# Shaping a minibinder for the ATP synthase epsilon subunit

The target is the epsilon subunit of ATP synthase F1 from the Patescibacteria group: MQINIVKVHGILWSGEADSVTVPAVEGELTVLPHHVPLVTALNHGRLVVKKDSKEIFTHDVDGGVLEVTEKSVTMLL

The starting design is a helical minibinder of 91 residues: NRIIRNIILQVLNTAEKLKGAEEPIVKLFIIKIAKTAKTVSLKRLKELKEEVKKDGSLSEEEKKEIFEESPEIVGMLADLMEFVEEVEAAQ

Structure prediction before any mutation:
């Protein structure tokens, strides 16, 4: 599952992962491979990317947008 | 409904924040997300209208609120796509 995390200066983090957990406005959301297409807003909280049962990237989020497609998960922070 | 409106507003606000980005790849992600948001929002609006038609328990006032919000959301999506065109032109 391809993850793209983007800020104004460019890509903050990009890579393959098994899951990403985000603080969406509807509640905490964990995106797994083959998730249906989705766009939602992000709240305040912590973004966690996991691979092989390990947290490989974390970041504090203060708003933003999550996009899920069949090929990738993208976040604009 | 309010969830769809909030999503579109967040996309617009985030895109406005990032429109000063100098990196071409950031602009491409903004465009991609805006187009996906349009598609998802239109599908959800259609589903919501179908649910309202099937739900005989809704008051006339509740039905009115749902249907009146749809044109506002469509207008906000048009504004989003206009913004996308501006970003594409700046590349």
């Amino acid at each position: 599952m391809q993850i793209n995390i983007v800020k104004v200066h460019g890509i903050l983090w990009s890579g393959e992962a098994d899951s990403v957990t985000v603080p969406a406005v509807e509640g905490e959301l964990t995106v797994l491979p083959h998730h249906v297409p989705l766009v939602t807003a992000l709240n305040h909280g912590r973004l966690v990317v996991k691979k092989d049962s390990k947290e490989i990237f974390t970041h504090d989020v203060d708003g933003g947008v999550l996009e899920v497609t069949e090929k990738s998960v993208t976040m604009l922070l | 409904n309010r969830i769809i409106r909030n999503i579109i507003l967040q996309v617009l606000n985030t895109a406005e924040k990032l429109k000063g980005a100098e990196e071409p790849i950031v602009k491409l992600f903004i465009i991609k997300i805006a187009k996906t948001a349009k598609t998802v929002s239109l599908k959800r609006l259609k589903e919501l209208k179908e649910e309202v038609k099937k739900d005989g328990s809704l008051s006339e006032e509740e039905k009115k609120e749902i249907f009146e919000e749809s044109p506002e959301i469509v207008g906000m999506l048009a504004d989003l796509m206009e913004f996308v065109e501006e970003v594409e032109a700046a590349q």

The site is largely made of strands. Binder helix 1 lies against target Val39, Thr40, Ala41, Val65, Val8 and Leu76. Helix 2 covers target Val6, Ile11, Thr74, Leu76 and Val39, and forms a salt bridge with target Glu67.

All structures and binding outcomes here are computed, and none is measured. Each round alters the current lead, the best design so far, and its replacements carry forward only if the variant takes over. Replacements are always in the binder.

## Round 1: positions 25 and 36

As for tyrosine in place of Ile25 and arginine in place of Thr36, the binder ends up with worse predicted binding. In the lead, Ile25 rests on target Ile11, while Thr36 touches target Val39 and hydrogen-bonds to Glu67. Arginine might seem a natural partner for that glutamate, but the variant has no reliable placement, so no new pairing can be claimed.

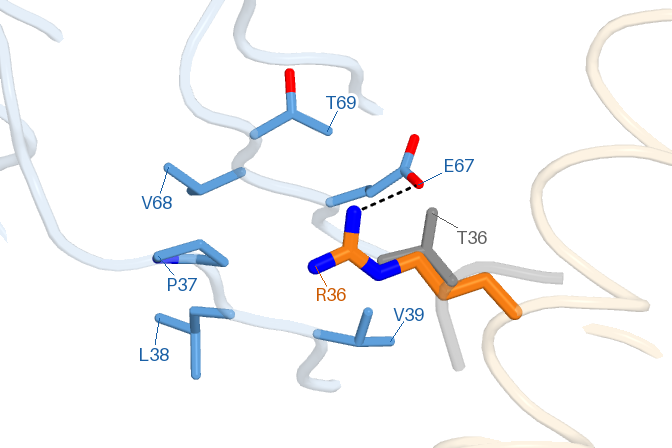
Arginine in place of Thr36 near target Val39 and Glu67, with the old side chain gray, the new one orange and target residues blue. Dashes in these pictures mark polar contacts in a single prediction; only those that persist from model to model count as bonds in the text.

## Round 2: positions 30, 32 and 33

Under leucine in place of Ile30, methionine in place of Lys32 and leucine in place of Ile33, predicted binding is worse. Ile30 only grazes target Leu76, but Ile33 sits against target Glu67, Thr74 and Leu76. Methionine cannot supply Lys32's salt bridge to Glu67, a plausible cost, although the variant's position is too uncertain to check.

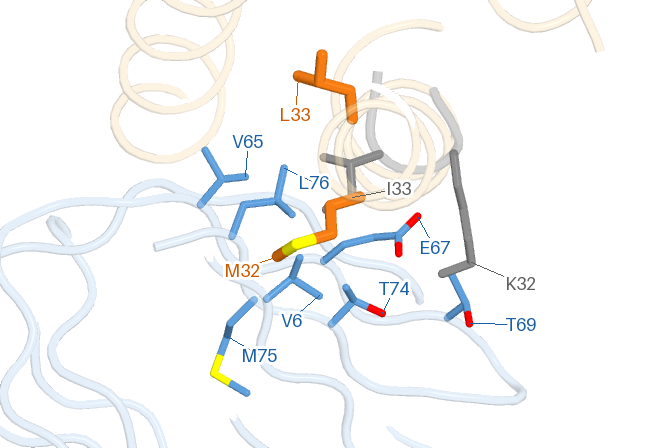
Methionine in place of Lys32 and leucine in place of Ile33, laid onto the earlier design's pose near target Glu67, Thr74 and Leu76.

## Round 3: positions 18 and 29

Following glutamine in place of Leu18 and leucine in place of Phe29, the binder is expected to bind less tightly. Leu18 meets target Lys7, Val8 and Leu76, and Phe29 spans target Asn4, Val6, Ile11 and Thr74. No dependable arrangement emerges. A polar amide may suit Leu18's greasy surroundings poorly, but either replacement could be responsible.

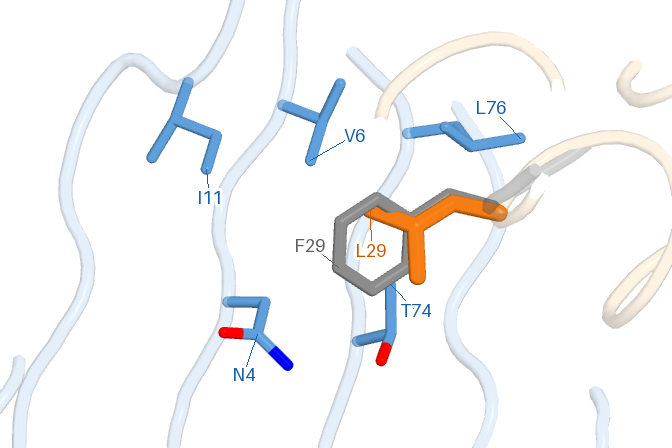
Leucine in place of Phe29, near target Asn4, Val6, Ile11 and Thr74.

## Round 4: positions 29 and 40

With glycine in place of Phe29 and alanine in place of Val40, the binder ends up binding worse in the prediction. Val40 merely brushes target Val39, so losing the ring over target Val6 and Ile11 seems the likelier cause, especially as glycine also destabilizes helices. How the variant docks is unresolved.

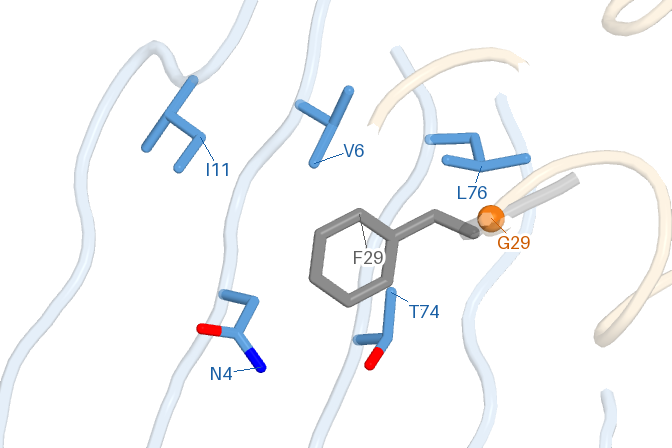
Glycine in place of Phe29, near target Val6, Ile11 and Thr74.

## Round 5: positions 10 and 29

Under alanine in place of Gln10 and histidine in place of Phe29, predicted binding is far better, and this variant becomes the current lead. Ala10 touches target Thr40, where glutamine touched Ala41. His29 keeps target Asn4 and Val6 but gives up Ile11 and Thr74; its smaller, polar ring may suit the asparagine.

Helix 1's contacts also shift. Binder Ile7 and Val11 lose their hold, while Asn6, Asn13 and Lys17 reach target Val25, Val65 and Val8, respectively. The gain may come from this reseating, and neither replacement can be credited alone.

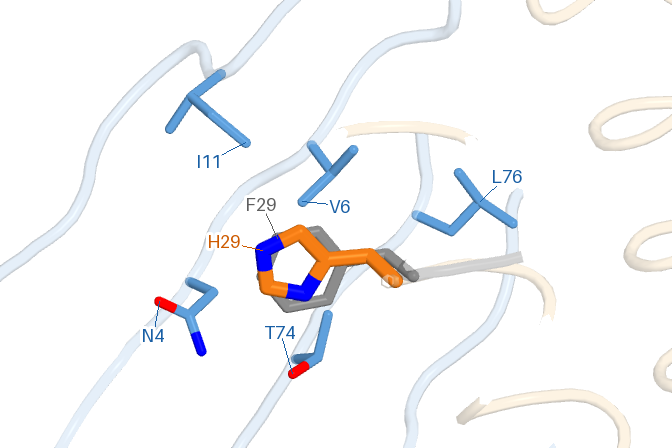
Histidine in place of Phe29, near target Asn4, Val6 and Ile11.

## Round 6: positions 10 and 25

Following aspartate in place of Ala10 and valine in place of Ile25, the binder is predicted to bind much less tightly. Asp10 extends from target Thr40 to Val39 and Ala41, hydrogen-bonding to the latter's backbone. Binder Val25 still touches target Ile11, though binder Asn6 leaves target Val25. Partly burying a negative charge may cost more than the added contacts return.

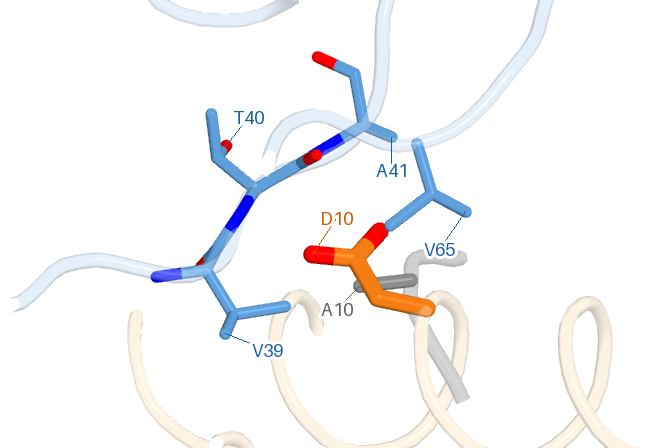
Aspartate in place of Ala10, beside target Val39, Thr40 and Ala41.

## Round 7: positions 10, 23 and 29

As for arginine in place of Ala10, aspartate in place of Glu23 and arginine in place of His29, predicted binding ends up far worse. Glu23, in a loop, only skims target Val8 and His9. The long, charged arginines may fit poorly by target Thr40 and Val6, but the variant has no trustworthy position from which to judge.

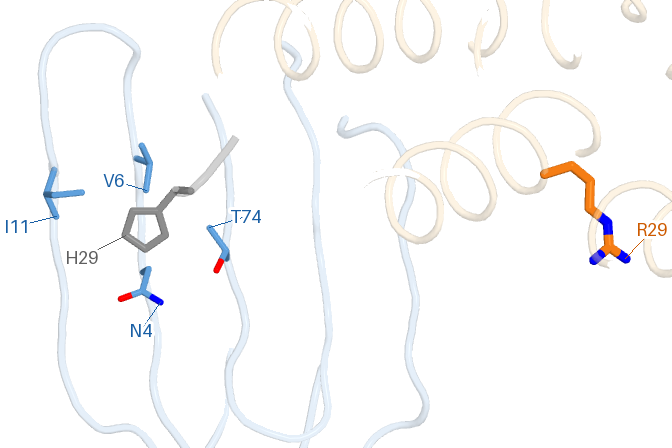
Arginine in place of His29, laid onto the earlier design's pose near target Asn4 and Val6.

## Round 8: positions 10, 13 and 20

Under glutamine in place of Ala10, phenylalanine in place of Asn13 and glutamate in place of Gly20, predicted binding is better, and all three enter the current lead. Asn13 touched only target Val65, whereas Phe13 covers Gly63, Gly64, Val65, Leu76 and Leu77. Glycines leave backbone exposed, and together with hydrophobic neighbors they offer a plausible bed for a flat ring.

The restored Gln10 lies along target Val39, Thr40 and Ala41 and hydrogen-bonds to Val39's backbone. Glu20 rests on target Val8, which glycine hardly reached. Binder Asn6 gains hydrogen bonds to target Thr40 and Ala41's backbone, and Leu9 meets Ala41, while Lys17 loses its bond to the backbone of target Leu77. The credit belongs to the combination.

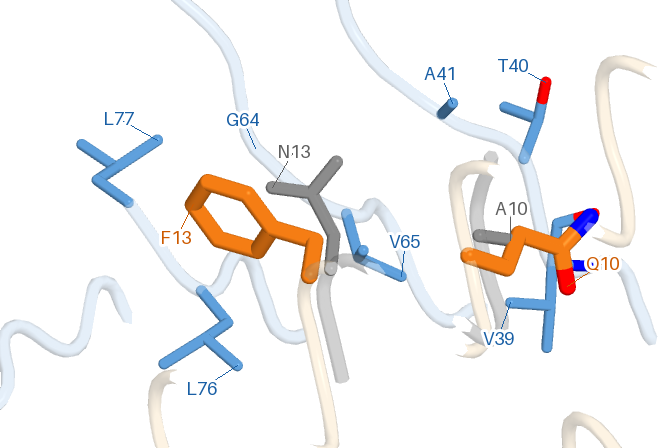
Phenylalanine in place of Asn13 and glutamine in place of Ala10, near target Val39, Ala41, Gly64, Val65 and Leu76.

## Round 9: positions 25, 32 and 40

Following tyrosine in place of Ile25, isoleucine in place of Lys32 and methionine in place of Val40, the binder is expected to bind far less tightly. Ile25 and Val40 are marginal contacts, but Lys32 pairs with target Glu67 and hydrogen-bonds to Ser72. Isoleucine can do neither. That echoes round 2, though again the docking is uncertain and the cause is not isolated.

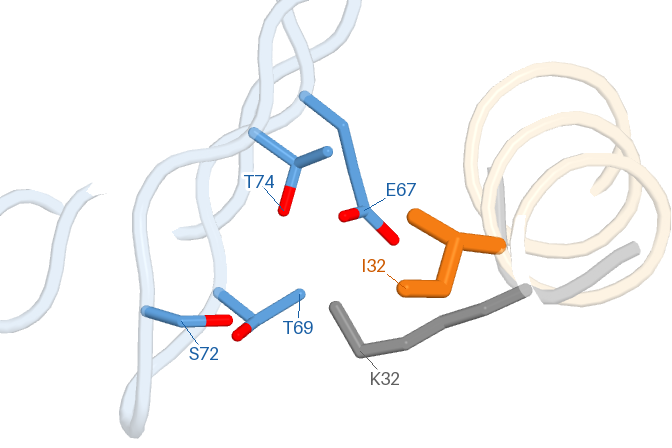
Isoleucine in place of Lys32, laid onto the earlier design's pose near target Glu67 and Ser72.

## Round 10: positions 13 and 33

As for leucine in place of Phe13 and phenylalanine in place of Ile33, the binder ends up with much worse predicted binding. Leu13 keeps only target Val65. Phe33 trades target Thr74 for Val39, Val65 and Leu66, and binder Gln10 loses its backbone hydrogen bond. Extra bulk on helix 2 apparently cannot make up for helix 1's losses, and may contribute to them.

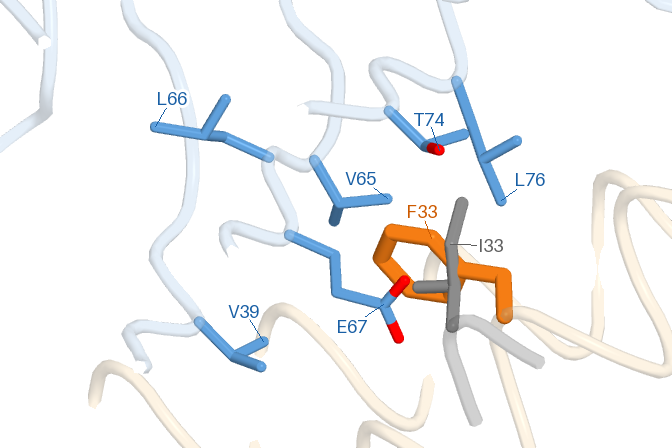
Phenylalanine in place of Ile33, near target Val39, Val65, Glu67 and Leu76.

## Round 11: positions 13, 17 and 29

Under glycine in place of Phe13, tyrosine in place of Lys17 and tyrosine in place of His29, modelled binding is far worse. Gly13 makes no lasting contact, Tyr17 keeps target Val8 but loses Leu76, and binder Leu9 and Gln10 lose contacts too. Tyr29 hydrogen-bonds to target Asn4 and reaches Ile11 and Thr74, yet the weakening along helix 1 seems to dominate.

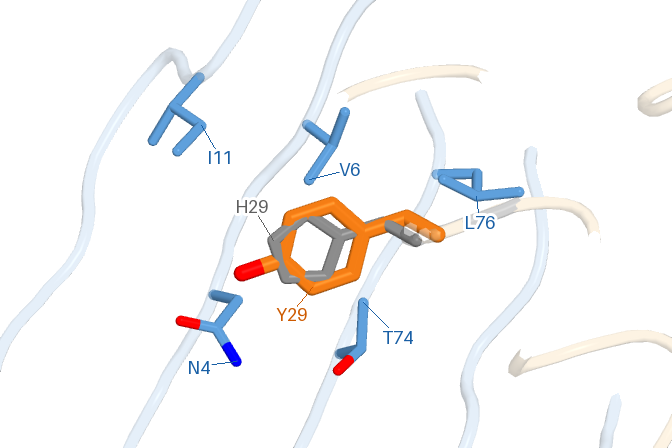
Tyrosine in place of His29, near target Asn4, Val6, Ile11 and Thr74.

## Round 12: positions 10, 30 and 36

Following tyrosine in place of Gln10, tryptophan in place of Ile30 and tyrosine in place of Thr36, the binder is predicted to bind much less tightly. Large rings displace Gln10's bond to target Val39, Ile30's contact with target Leu76 and Thr36's bond to target Glu67. Crowding is a reasonable guess, since the variant finds no convincing fit.

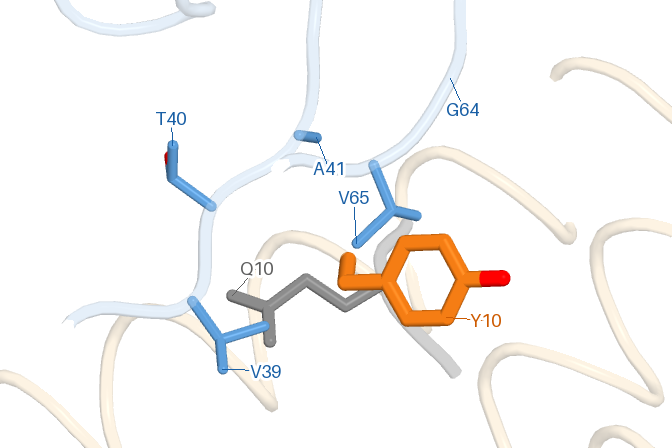
Tyrosine in place of Gln10, near target Val39, Thr40 and Ala41.

## Round 13: positions 13, 21 and 29

With methionine in place of Phe13, glycine in place of Ala21 and phenylalanine in place of His29, predicted binding ends up far worse, and the placement is unreliable. Ala21 scarcely meets target Val8. Flexible methionine may cover the patch around target Gly64 less well than a ring. Restoring Phe29 could also matter, but the effects cannot be separated.

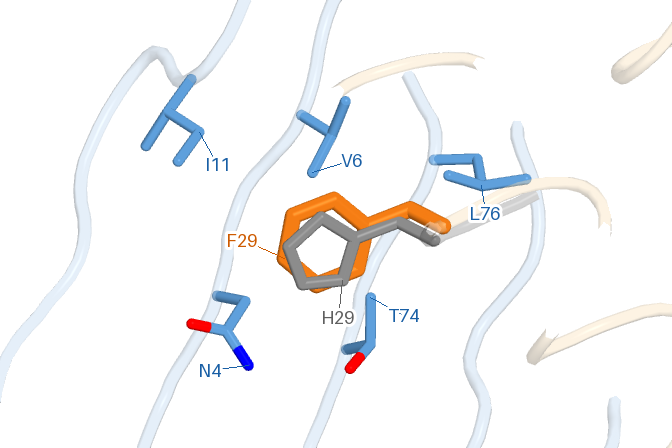
Phenylalanine in place of His29, near target Asn4, Val6 and Ile11.

## Round 14: positions 2, 17 and 37

Under glutamate in place of Arg2, arginine in place of Lys17 and proline in place of Ala37, predicted binding is much worse. Position 2 loses a faint contact with target Glu26. Arg17 keeps target Val8 and Leu76 and adds a hydrogen bond to Leu77's backbone. Pro37 still touches target Val39, but proline may distort helix 2. Meanwhile, binder Phe13 slips off target Leu76 and Leu77 toward Ala41.

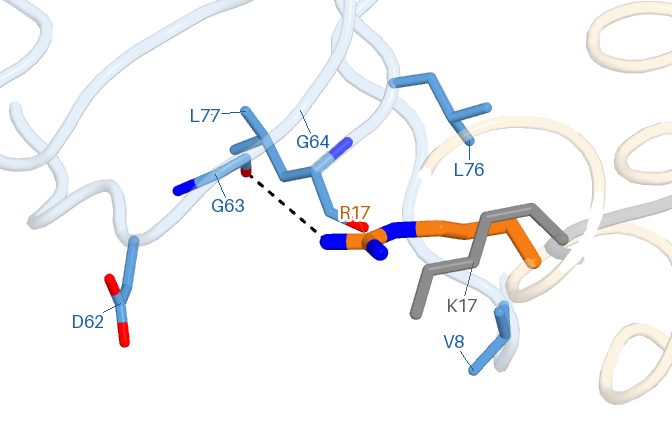
Arginine in place of Lys17, near target Val8, Leu76 and Leu77.

## Round 15: positions 13 and 33

Following tryptophan in place of Phe13 and glutamine in place of Ile33, the binder is expected to bind far less tightly. Trp13 keeps phenylalanine's partners and adds a hydrogen bond to the backbone of target Leu76. Gln33 bonds to target Val65's backbone but leaves Thr74 and Leu76, and binder Thr36 leaves target Val39. Lost hydrophobic packing on helix 2 is the more visible cost, although tryptophan is not cleared.

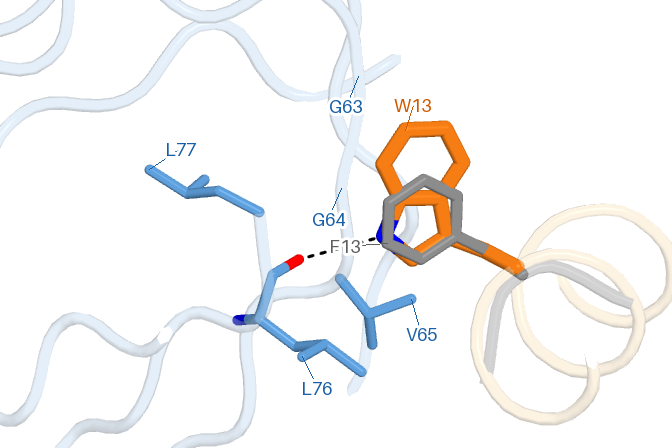
Tryptophan in place of Phe13, against target Gly63, Gly64, Val65, Leu76 and Leu77.

## Round 16: positions 8 and 28

As for arginine in place of Ile8 and lysine in place of Leu28, the binder ends up binding about as well as before in the prediction. Neither helical position holds a steady contact with the target, before or after, which probably explains why charges are tolerated. The current lead stays.

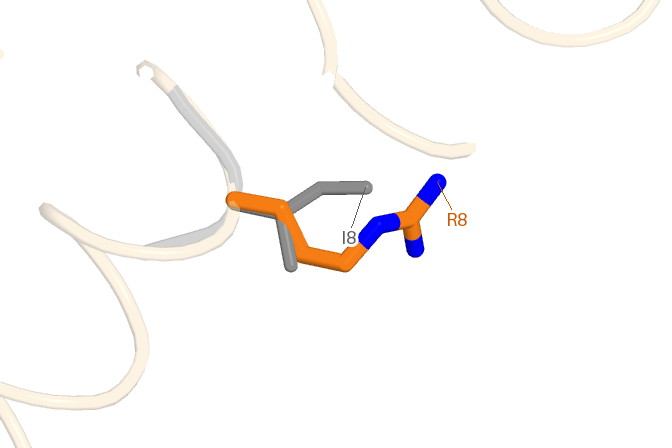
Arginine in place of Ile8, with no target residue close enough to draw.

## Round 17: positions 12 and 83

Under glutamate in place of Leu12 and leucine in place of Phe83, predicted binding is essentially unaffected, and the lead is unchanged. Neither position 12 in helix 1 nor position 83 in helix 3 engages the target. Position 12 neighbors Phe13, but adjacent helical residues point about 100 degrees apart.

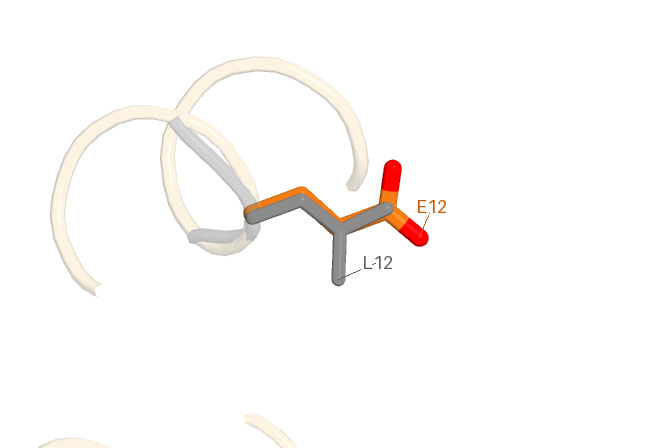
Glutamate in place of Leu12, with no target residue near enough to show.

## Round 18: positions 21, 23 and 33

Following valine in place of Ala21, serine in place of Glu23 and histidine in place of Ile33, the binder is predicted to bind much less tightly. The loop residues only graze target Val8 and His9. Suspicion therefore falls on putting a polar ring where Ile33 meets target Thr74 and Leu76, though the variant's location is too doubtful to confirm it.

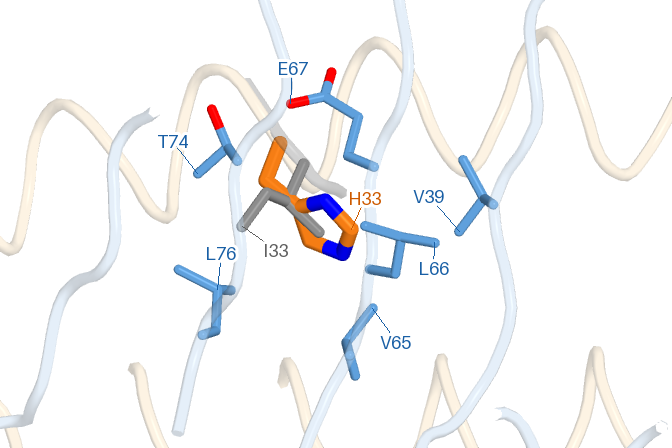
Histidine in place of Ile33, near target Glu67, Thr74 and Leu76.

## Round 19: positions 13 and 37

As for tyrosine in place of Phe13 and phenylalanine in place of Ala37, predicted binding ends up far worse. Tyr13 keeps target Gly64, Val65 and Leu76 but loses Gly63 and Leu77. Phe37, like alanine, touches only target Val39. Binder Asn6 loses its hydrogen bonds to target Glu26, Thr40 and Ala41, suggesting that the added hydroxyl or the bulk at 37 shifts helix 1.

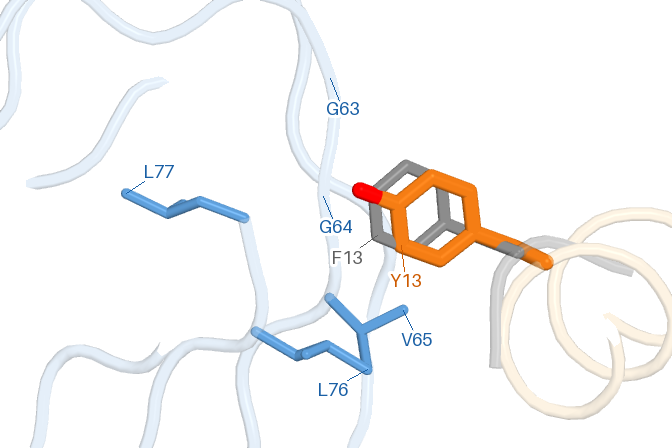
Tyrosine in place of Phe13, near target Gly63, Gly64, Val65 and Leu76.

## What the target asks of a binder

The best design comes from round 8: NRIIRNIILQVLFTAEKLKEAEEPIVKLHIIKIAKTAKTVSLKRLKELKEEVKKDGSLSEEEKKEIFEESPEIVGMLADLMEFVEEVEAAQ

It differs from the start by Phe13, Glu20 and His29. Its predicted binding is far better, and its interface is modelled with confidence.

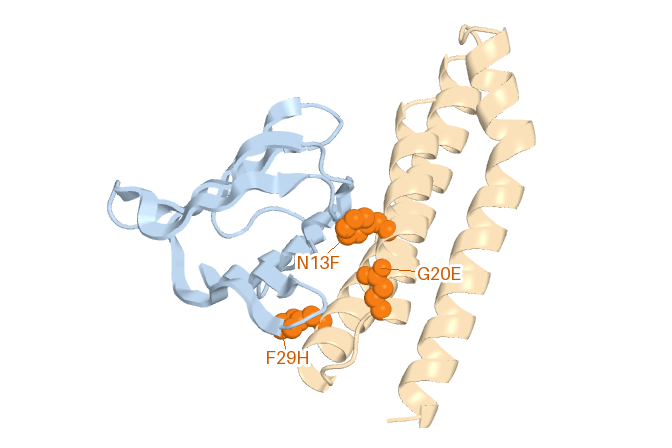
The final complex, with the target pale blue, the binder pale orange and side chains that differ from the start as orange spheres.

On helix 1, the predictions favor phenylalanine at 13, spread over target Gly63, Gly64, Val65, Leu76 and Leu77. They also favor neutral amides at 6 and 10, which hydrogen-bond along target Val39 to Ala41, although alanine at 10 serves in an earlier lead. Lys17 and Glu20 cover target Val8.

On helix 2, they favor histidine at 29 beside target Asn4 and Val6, and isoleucine at 30 and 33 against target Leu76. Lysine at 32 and threonine at 36 supply partners for target Glu67, and a small residue at 37 sits by target Val39.

The predictions argue against charge or a large ring at 10, smaller side chains at 13, removing the charge at 32, polar or bulky residues at 33, and proline or bulk at 37. An extra hydrogen bond is no guarantee of improvement, particularly when packing is lost elsewhere. Positions 8, 12, 28 and 83 tolerate the replacements tried. Since every round combines replacements, each single-position preference remains an inference.